# Designing a minibinder against a Silviavirus pentapeptide repeat protein

The target was a pentapeptide repeat-containing protein from an unclassified Silviavirus, possibly one domain of it. Its binding site combined loops and strands.

Target sequence: MKTITKEELHKVLEEHKLWLDSNSEEGAKADLSYTILRNANLVDADLRSANLRGAKLSQASTQNIKGLKVYSIDNIGTFNGKVTYIPSLDRVYAGCWVGSLEAFLEKGLEMNEGNNSKLEEIRDAYCFFSKRK

Starting binder, 85 residues: GEEDEEIDEFLEEAGENEEAFDEAENIYDRAYSIYQQQGPQAAQQALGNQQDFQFFDQLYQQQQQGQLDELNVFRRFLRFLLRRR

Folding the sequences together gives this model.
Amino acid sequence: MKTITKEELHKVLEEHKLWLDSNSEEGAKADLSYTILRNANLVDADLRSANLRGAKLSQASTQNIKGLKVYSIDNIGTFNGKVTYIPSLDRVYAGCWVGSLEAFLEKGLEMNEGNNSKLEEIRDAYCFFSKRK
Amino acid sequence: GEEDEEIDEFLEEAGENEEAFDEAENIYDRAYSIYQQQGPQAAQQALGNQQDFQFFDQLYQQQQQGQLDELNVFRRFLRFLLRRR
């Protein structure tokens, strides 16, 4: 995994926007593959055609990203706040937890053992995300 | 520095095992959140291992003293966890 500073990320996104806006004539296409993007601010970022293979987005802000399908459900089971699924990466972000969609189901059933109402919420979320694969 | 490059190279290789990397990241994030909100004794219980806690505590204290930023606390602790696989 590669690390990136906030300043380096800003420059990557600026160059990518120029690349998109110039029809690939100027700037540079973003390559954020295998990059640690923890706590990154990607709100409103245009990531069309960017390479995000293997990127780690734990606690990143991902609202209104272009070029990446992001699905979210609030307050399911014992997860407080937003639970986010990114199908192209097969990653679920739930609070400070991260894993694959299958790991999310396993963790959610484990965390909510003995609470049928919350178990149903976990299964419903899993079903919703699974249809987005 | 040279240590930073060595950590990046190690984590690049270790990151090929996504499941193991996710597990380590989850351990780190849970411990960090608990330490910040409930203090070191709670974080020690959450980590369940005295050696892991001692190293995490050292890194956390370095961050509080301005000697290390959070990204580098994360990178060093993940290397520590993933080296023993």

The target's loops supplied M1, T3, Y34, I36, R38, K56, S58 and C96, and its strands R91, W97 and V98. Binder helices 1, 2 and 5 faced this surface. Each step applied script-chosen mutations to the template, the best binder so far. All structures and binding effects were computed, not measured.

## 1. D29N

For the D29N variant, we'd expect stronger binding than for the starting design. In binder helix 2, D29 had formed a salt bridge with target R38 and packed against target C96. Asparagine kept the packing and hydrogen-bonded to both R38 and the C96 backbone. An amide can donate as well as accept hydrogen bonds, which probably suited this spot. D29N entered the template.

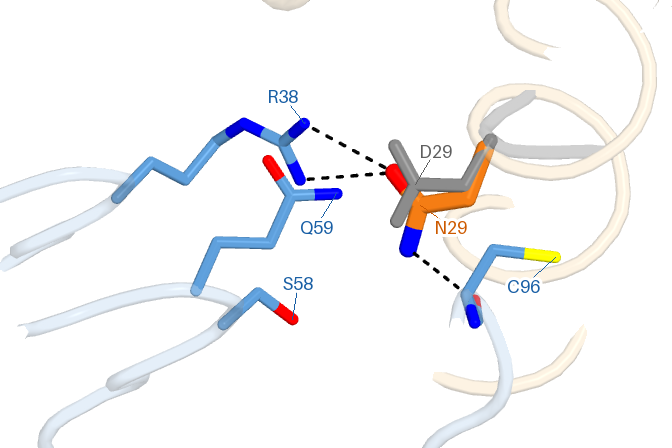
D29N near target R38, S58 and C96, with the old side chain gray, the new one orange and target residues blue. In every panel, a dashed line is a polar contact in that particular model; the text goes by what most predictions agree on, which may be fewer bonds.

## 2. F21M

According to the structural model, F21M left binding essentially unaffected. In helix 2, phenylalanine had rested against target M1 and K56, while methionine reached only M1. Binder R75 gained contact with target I36, and binder L11 lost its backbone hydrogen bond to M1. The template kept F21.

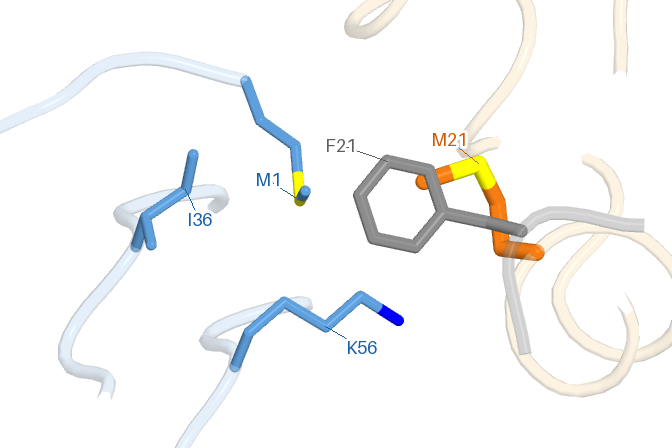
F21M beside target M1, I36 and K56.

## 3. L71N

Next came L71N, in helix 5, and predicted binding was enhanced. Leucine had touched target T3, and asparagine touched both T3 and I36. The backbone hydrogen bond to target M1 also passed from binder L11 to D8, which now packed against target M1 and K2. The benefit may have come partly from this indirect rearrangement. L71N was carried forward.

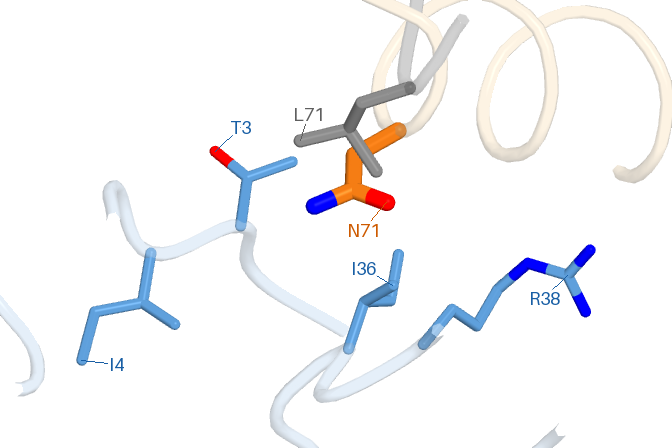
L71N among target T3, I4, I36 and R38.

## 4. D22L

In silico, the D22L variant's affinity declined relative to the template. This helix 2 position exchanged a salt bridge with target R91 for packing against target R91, V98 and G99. Nearby, binder E25 lost its bonds to target R38 and S58 and paired with K56 instead. The extra nonpolar contact apparently could not repay the lost polar bonds, and D22 stayed.

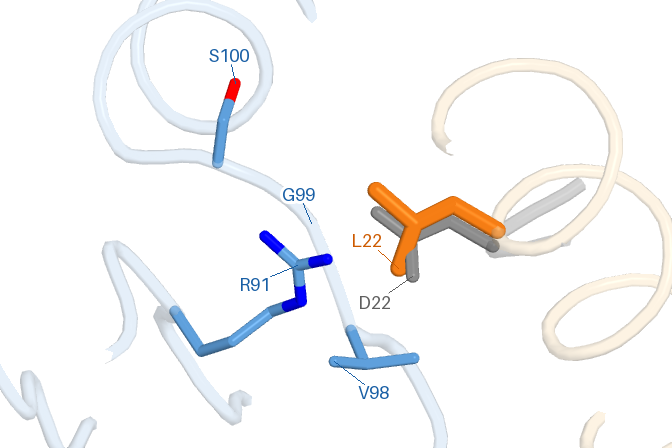
D22L next to target R91, V98 and G99.

## 5. G15A+F21M

We'd expect G15A+F21M to bind more strongly than the template. In helix 1, glycine had made no steady contact, whereas alanine packed against target Y34. Binder M21 preserved phenylalanine's contacts with target M1 and K56, and K56 gained a salt bridge with binder E25 and packing with binder F74.

Alanine favors helices and adds a small nonpolar surface, so it may have helped. However, it was never tested alone, and F21M had been neutral only on an earlier template. Both mutations were kept.

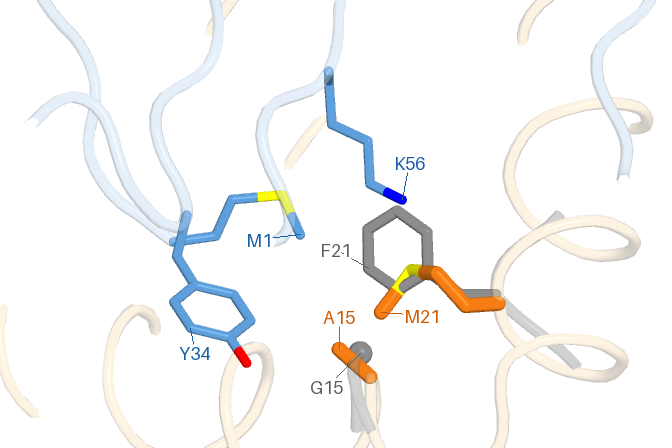
G15A+F21M with target M1, Y34 and K56.

## 6. N71M+R75Y

The model had N71M+R75Y decreasing binding sharply. In helix 5, methionine extended position 71's contact from target I36 to T3 and I4. Tyrosine retained arginine's packing on target T3 and I36 but only leaned against M1, where arginine had hydrogen-bonded to the backbone. Binder D8 also released target M1 and K2. A looser hold on the target's N-terminus was a plausible cause, though neither mutation could be singled out. Both were dropped.

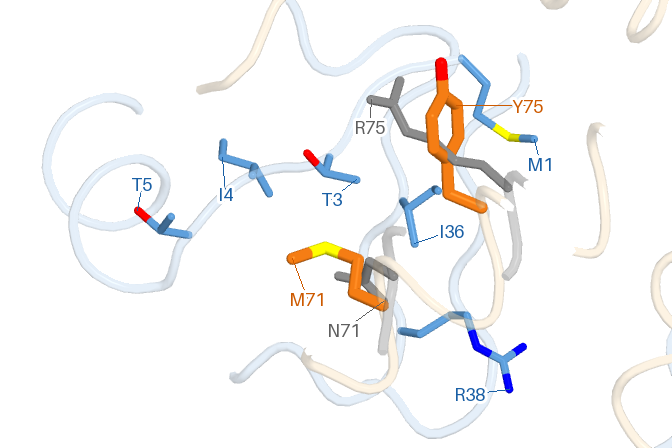
N71M+R75Y near target M1, T3, I4 and I36.

## 7. N29I

This step examined N29I, which diminished predicted binding. Isoleucine still packed against target C96, but its hydrocarbon side chain could not replace asparagine's hydrogen bonds to target R38 and the C96 backbone. Binder E25 also lost its salt bridge with R38. Packing alone seemed insufficient here, and N29 remained.

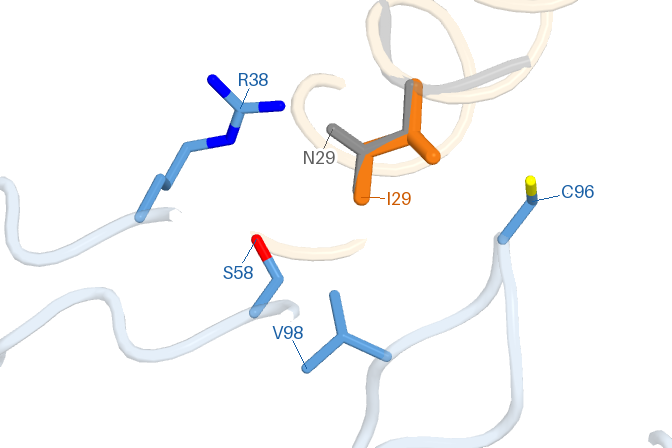
N29I beside target R38, S58 and C96.

## 8. E16S

The E16S variant's computed affinity was on par with the template's. In helix 1, glutamate had only grazed target Y34, and serine made no lasting contact, so there was probably little to lose. The template was unchanged.

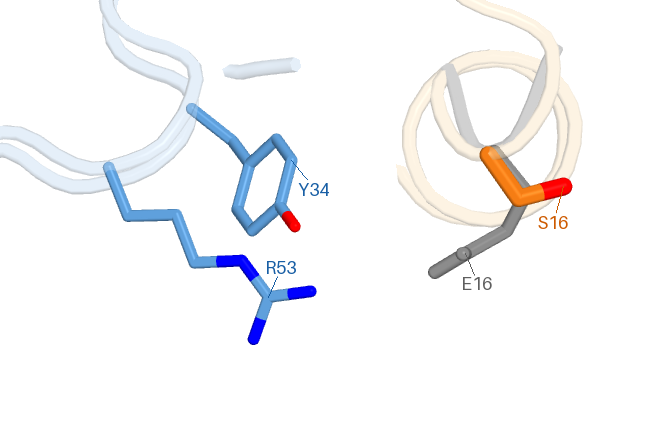
E16S near target Y34 and R53.

## 9. D8R

For D8R, we'd expect far weaker binding than the template's. In helix 1, D8 had packed against target M1 and K2 and shared a backbone-to-backbone hydrogen bond with M1. Arginine kept none of this, and binder E12 and A15 came away from target Y34. A long, positive side chain may have fitted poorly beside the target's amino terminus and K2. D8 was retained.

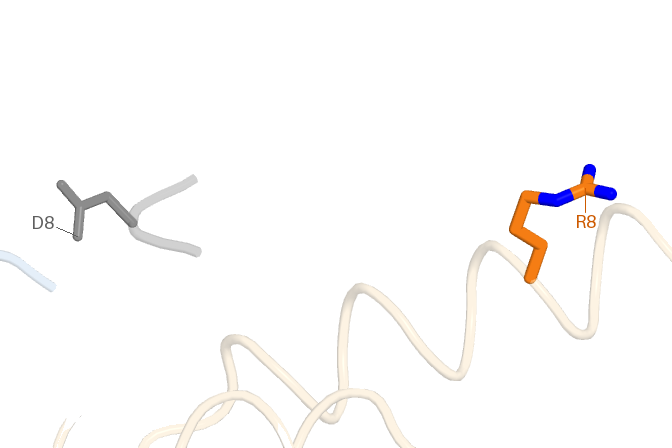
D8R, with the old binder laid onto the new pose and no target residue close enough to draw.

## 10. D22Y+N29F

According to the model, D22Y+N29F greatly decreased binding. Tyrosine gave up the salt bridge to target R91, instead packing along R91 and V98 through S100 and hydrogen-bonding to the target's D90 backbone. Phenylalanine abandoned target R38 and C96 for I36 and K56. The binder shifted, and its D8 and L11 left target M1. Two bulky rings in place of short polar groups may have displaced helix 2. Neither was kept.

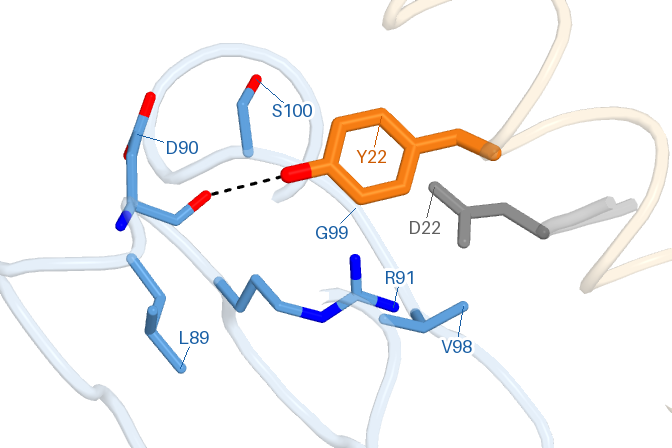
D22Y near target D90, R91, V98 and G99.

## 11. N29K

When N29K was examined, predicted binding fell steeply. Lysine still touched target C96 and found a hydrogen bond to target S58, but lost both of asparagine's. Binder E25 and F74 also lost contact with target R38, perhaps because the new positive charge disturbed that arginine. The template kept N29.

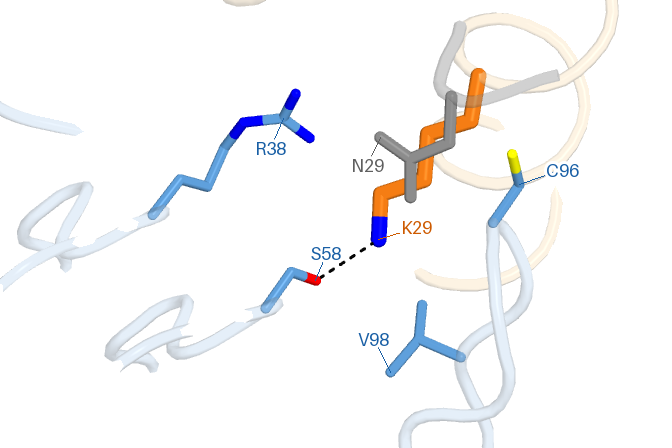
N29K among target R38, S58, C96 and V98.

## 12. E12V+N71R

In silico, E12V+N71R roughly matched the template's affinity. In helix 1, valine packed against target Y34 as glutamate had. Arginine kept position 71's contact with target I36, added T3 and hydrogen-bonded to the backbones of target I4 and R38. Binder R75 meanwhile lost its hydrogen bond to target M1. Gains and losses may have balanced, and the pair was not adopted.

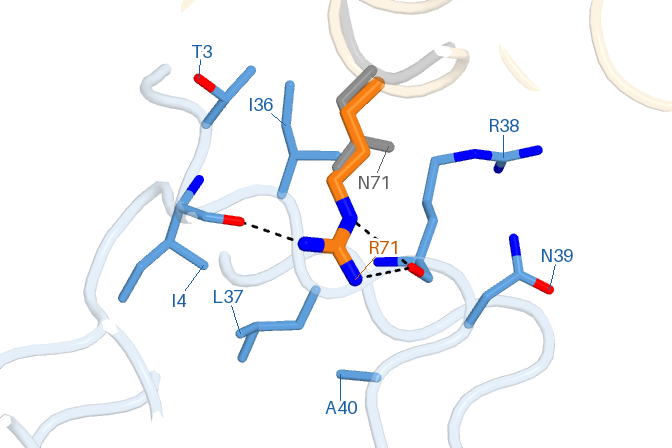
N71R beside target T3, I4, I36 and R38.

## 13. M21Y+N29D

We'd expect M21Y+N29D to bind much more weakly than the template. Tyrosine kept target K56 but lost M1. Aspartate restored the salt bridge to target R38 at the expense of the hydrogen bond to the C96 backbone. The binder moved, with its E12 replacing D8 at target M1. The result agreed with step 1's preference for asparagine, although tyrosine may have contributed. Both mutations were discarded.

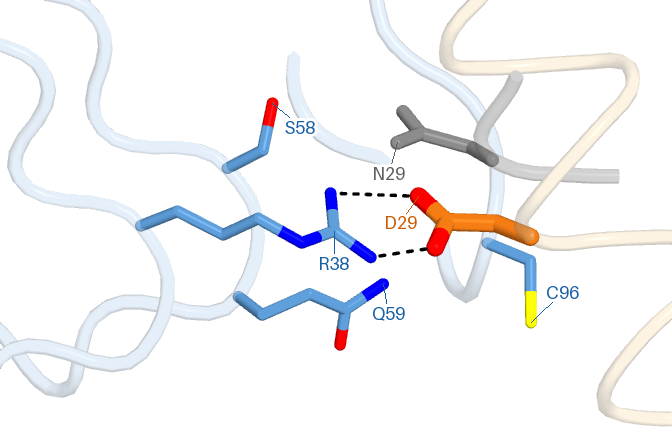
N29D near target R38, S58 and C96.

## 14. D8W

In the structural model, D8W reduced binding severely. Tryptophan lost all of aspartate's contacts with target M1 and K2, while binder L11 left M1 and binder A15 left target Y34. Since tryptophan is uncharged, repulsion could not explain both substitutions at position 8. Excess bulk or the loss of the acid could. D8 stayed.

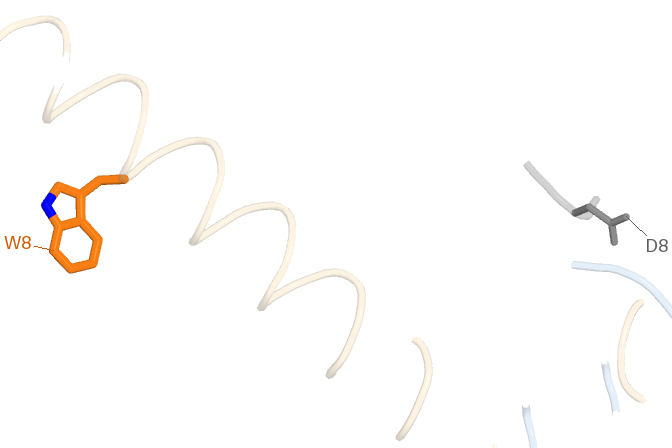
D8W, with the old binder overlaid on the new pose and no target residue within drawing range.

## 15. F74H

This step tested F74H, and predicted binding was greatly diminished. In helix 5, phenylalanine had packed against target I36, R38 and K56. With histidine, the binder could not be placed reliably, so its new contacts were uncertain. A smaller, more polar ring probably covered I36 and the hydrocarbon stems of R38 and K56 less well. F74 was retained.

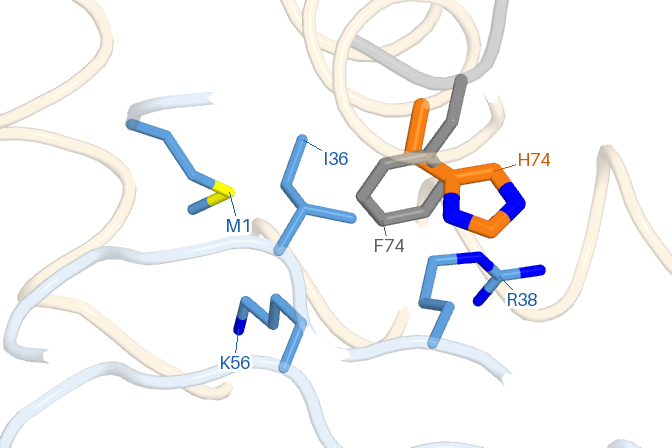
F74H, laid onto the earlier design's pose, with target I36, R38 and K56.

## 16. E12S

The modelled affinity of E12S stayed level with the template's. Serine exchanged glutamate's packing against target Y34 for a hydrogen bond to the target's M1 backbone. Together with step 12, this suggested a tolerant position. The template kept E12.

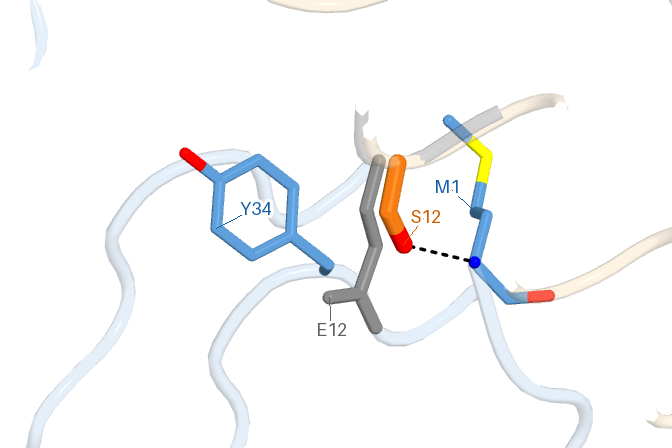
E12S with target M1 and Y34.

## 17. E25I+N71E

For E25I+N71E, we'd expect binding far below the template's. In helix 2, isoleucine kept the packing against target K56 and V98 but lost the salt bridges to R38 and K56 and the hydrogen bond to S58. Glutamate at 71 touched target T3 instead of I36. The binder slid, detaching its D8 from target M1. Losing E25's polar network was a plausible cause, but N71E could not be excluded. Neither was carried forward.

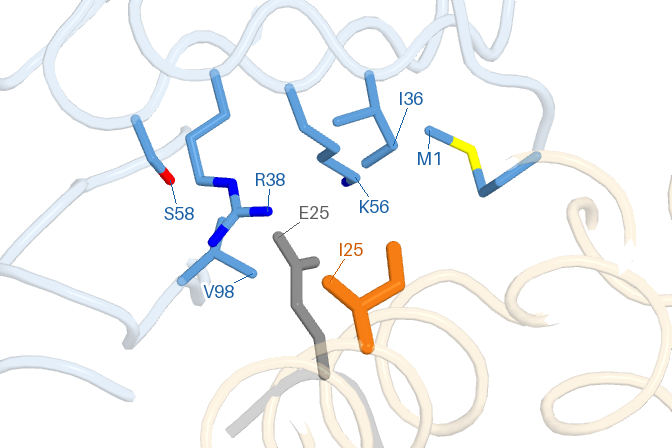
E25I among target R38, K56, S58 and V98.

## 18. R30Q

According to the model, R30Q made no appreciable difference to binding. In helix 2, arginine had merely brushed target C96, and glutamine had no stable contact, consistent with a position at the interface's edge. The template was unchanged.

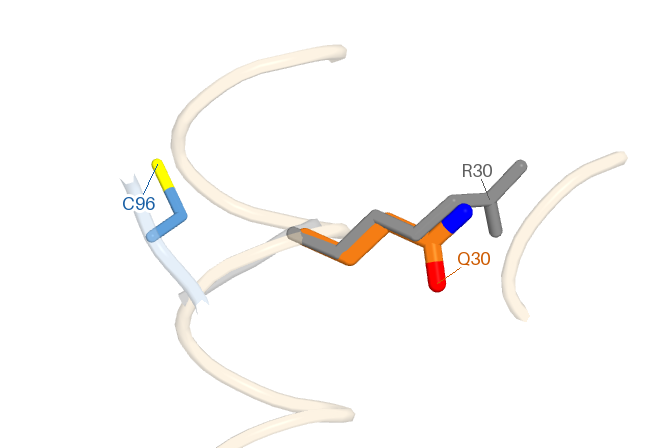
R30Q near target C96.

## What the predictions favored

The best design was the step 5 template, G15A+F21M+D29N+L71N. Its interface was modelled with confidence, and its predicted binding was far stronger than the starting design's.

Final sequence: GEEDEEIDEFLEEAAENEEAMDEAENIYNRAYSIYQQQGPQAAQQALGNQQDFQFFDQLYQQQQQGQLDENNVFRRFLRFLLRRR

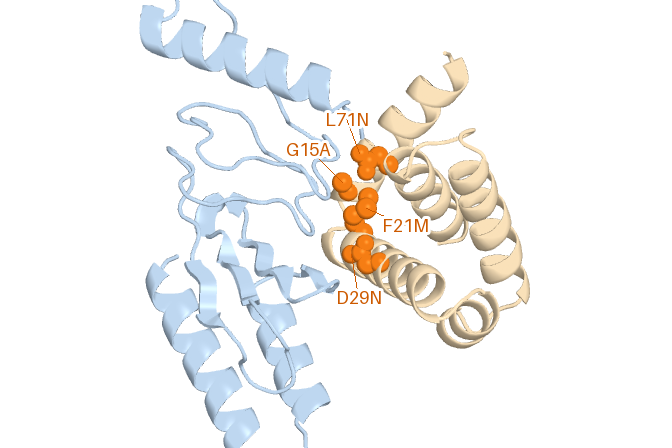
The final complex, with the target pale blue, the binder pale orange and side chains that differ from the start as orange spheres.

In helix 2, the predictions favored well-placed polar side chains: asparagine at 29 to link target R38 and C96, and aspartate at 22 to pair with target R91. Binder E25 joined target R38, K56 and S58, though it was never mutated alone. Binder N26, left untested, hydrogen-bonded to the target's V98 backbone.

In helix 5, they favored the nonpolar ring of F74 over target I36, R38 and K56, and asparagine over leucine at 71. Around target M1, the best design used a small acid at binder position 8, methionine or the comparable phenylalanine at 21, and arginine at 75. Binder A15 rested on target Y34, while binder positions 12, 16 and 30 tolerated the changes tried.

The predictions argued against bulky residues at binder position 8, histidine at 74, charged or hydrophobic residues at 29, and trading helix 2's polar bonds for extra packing.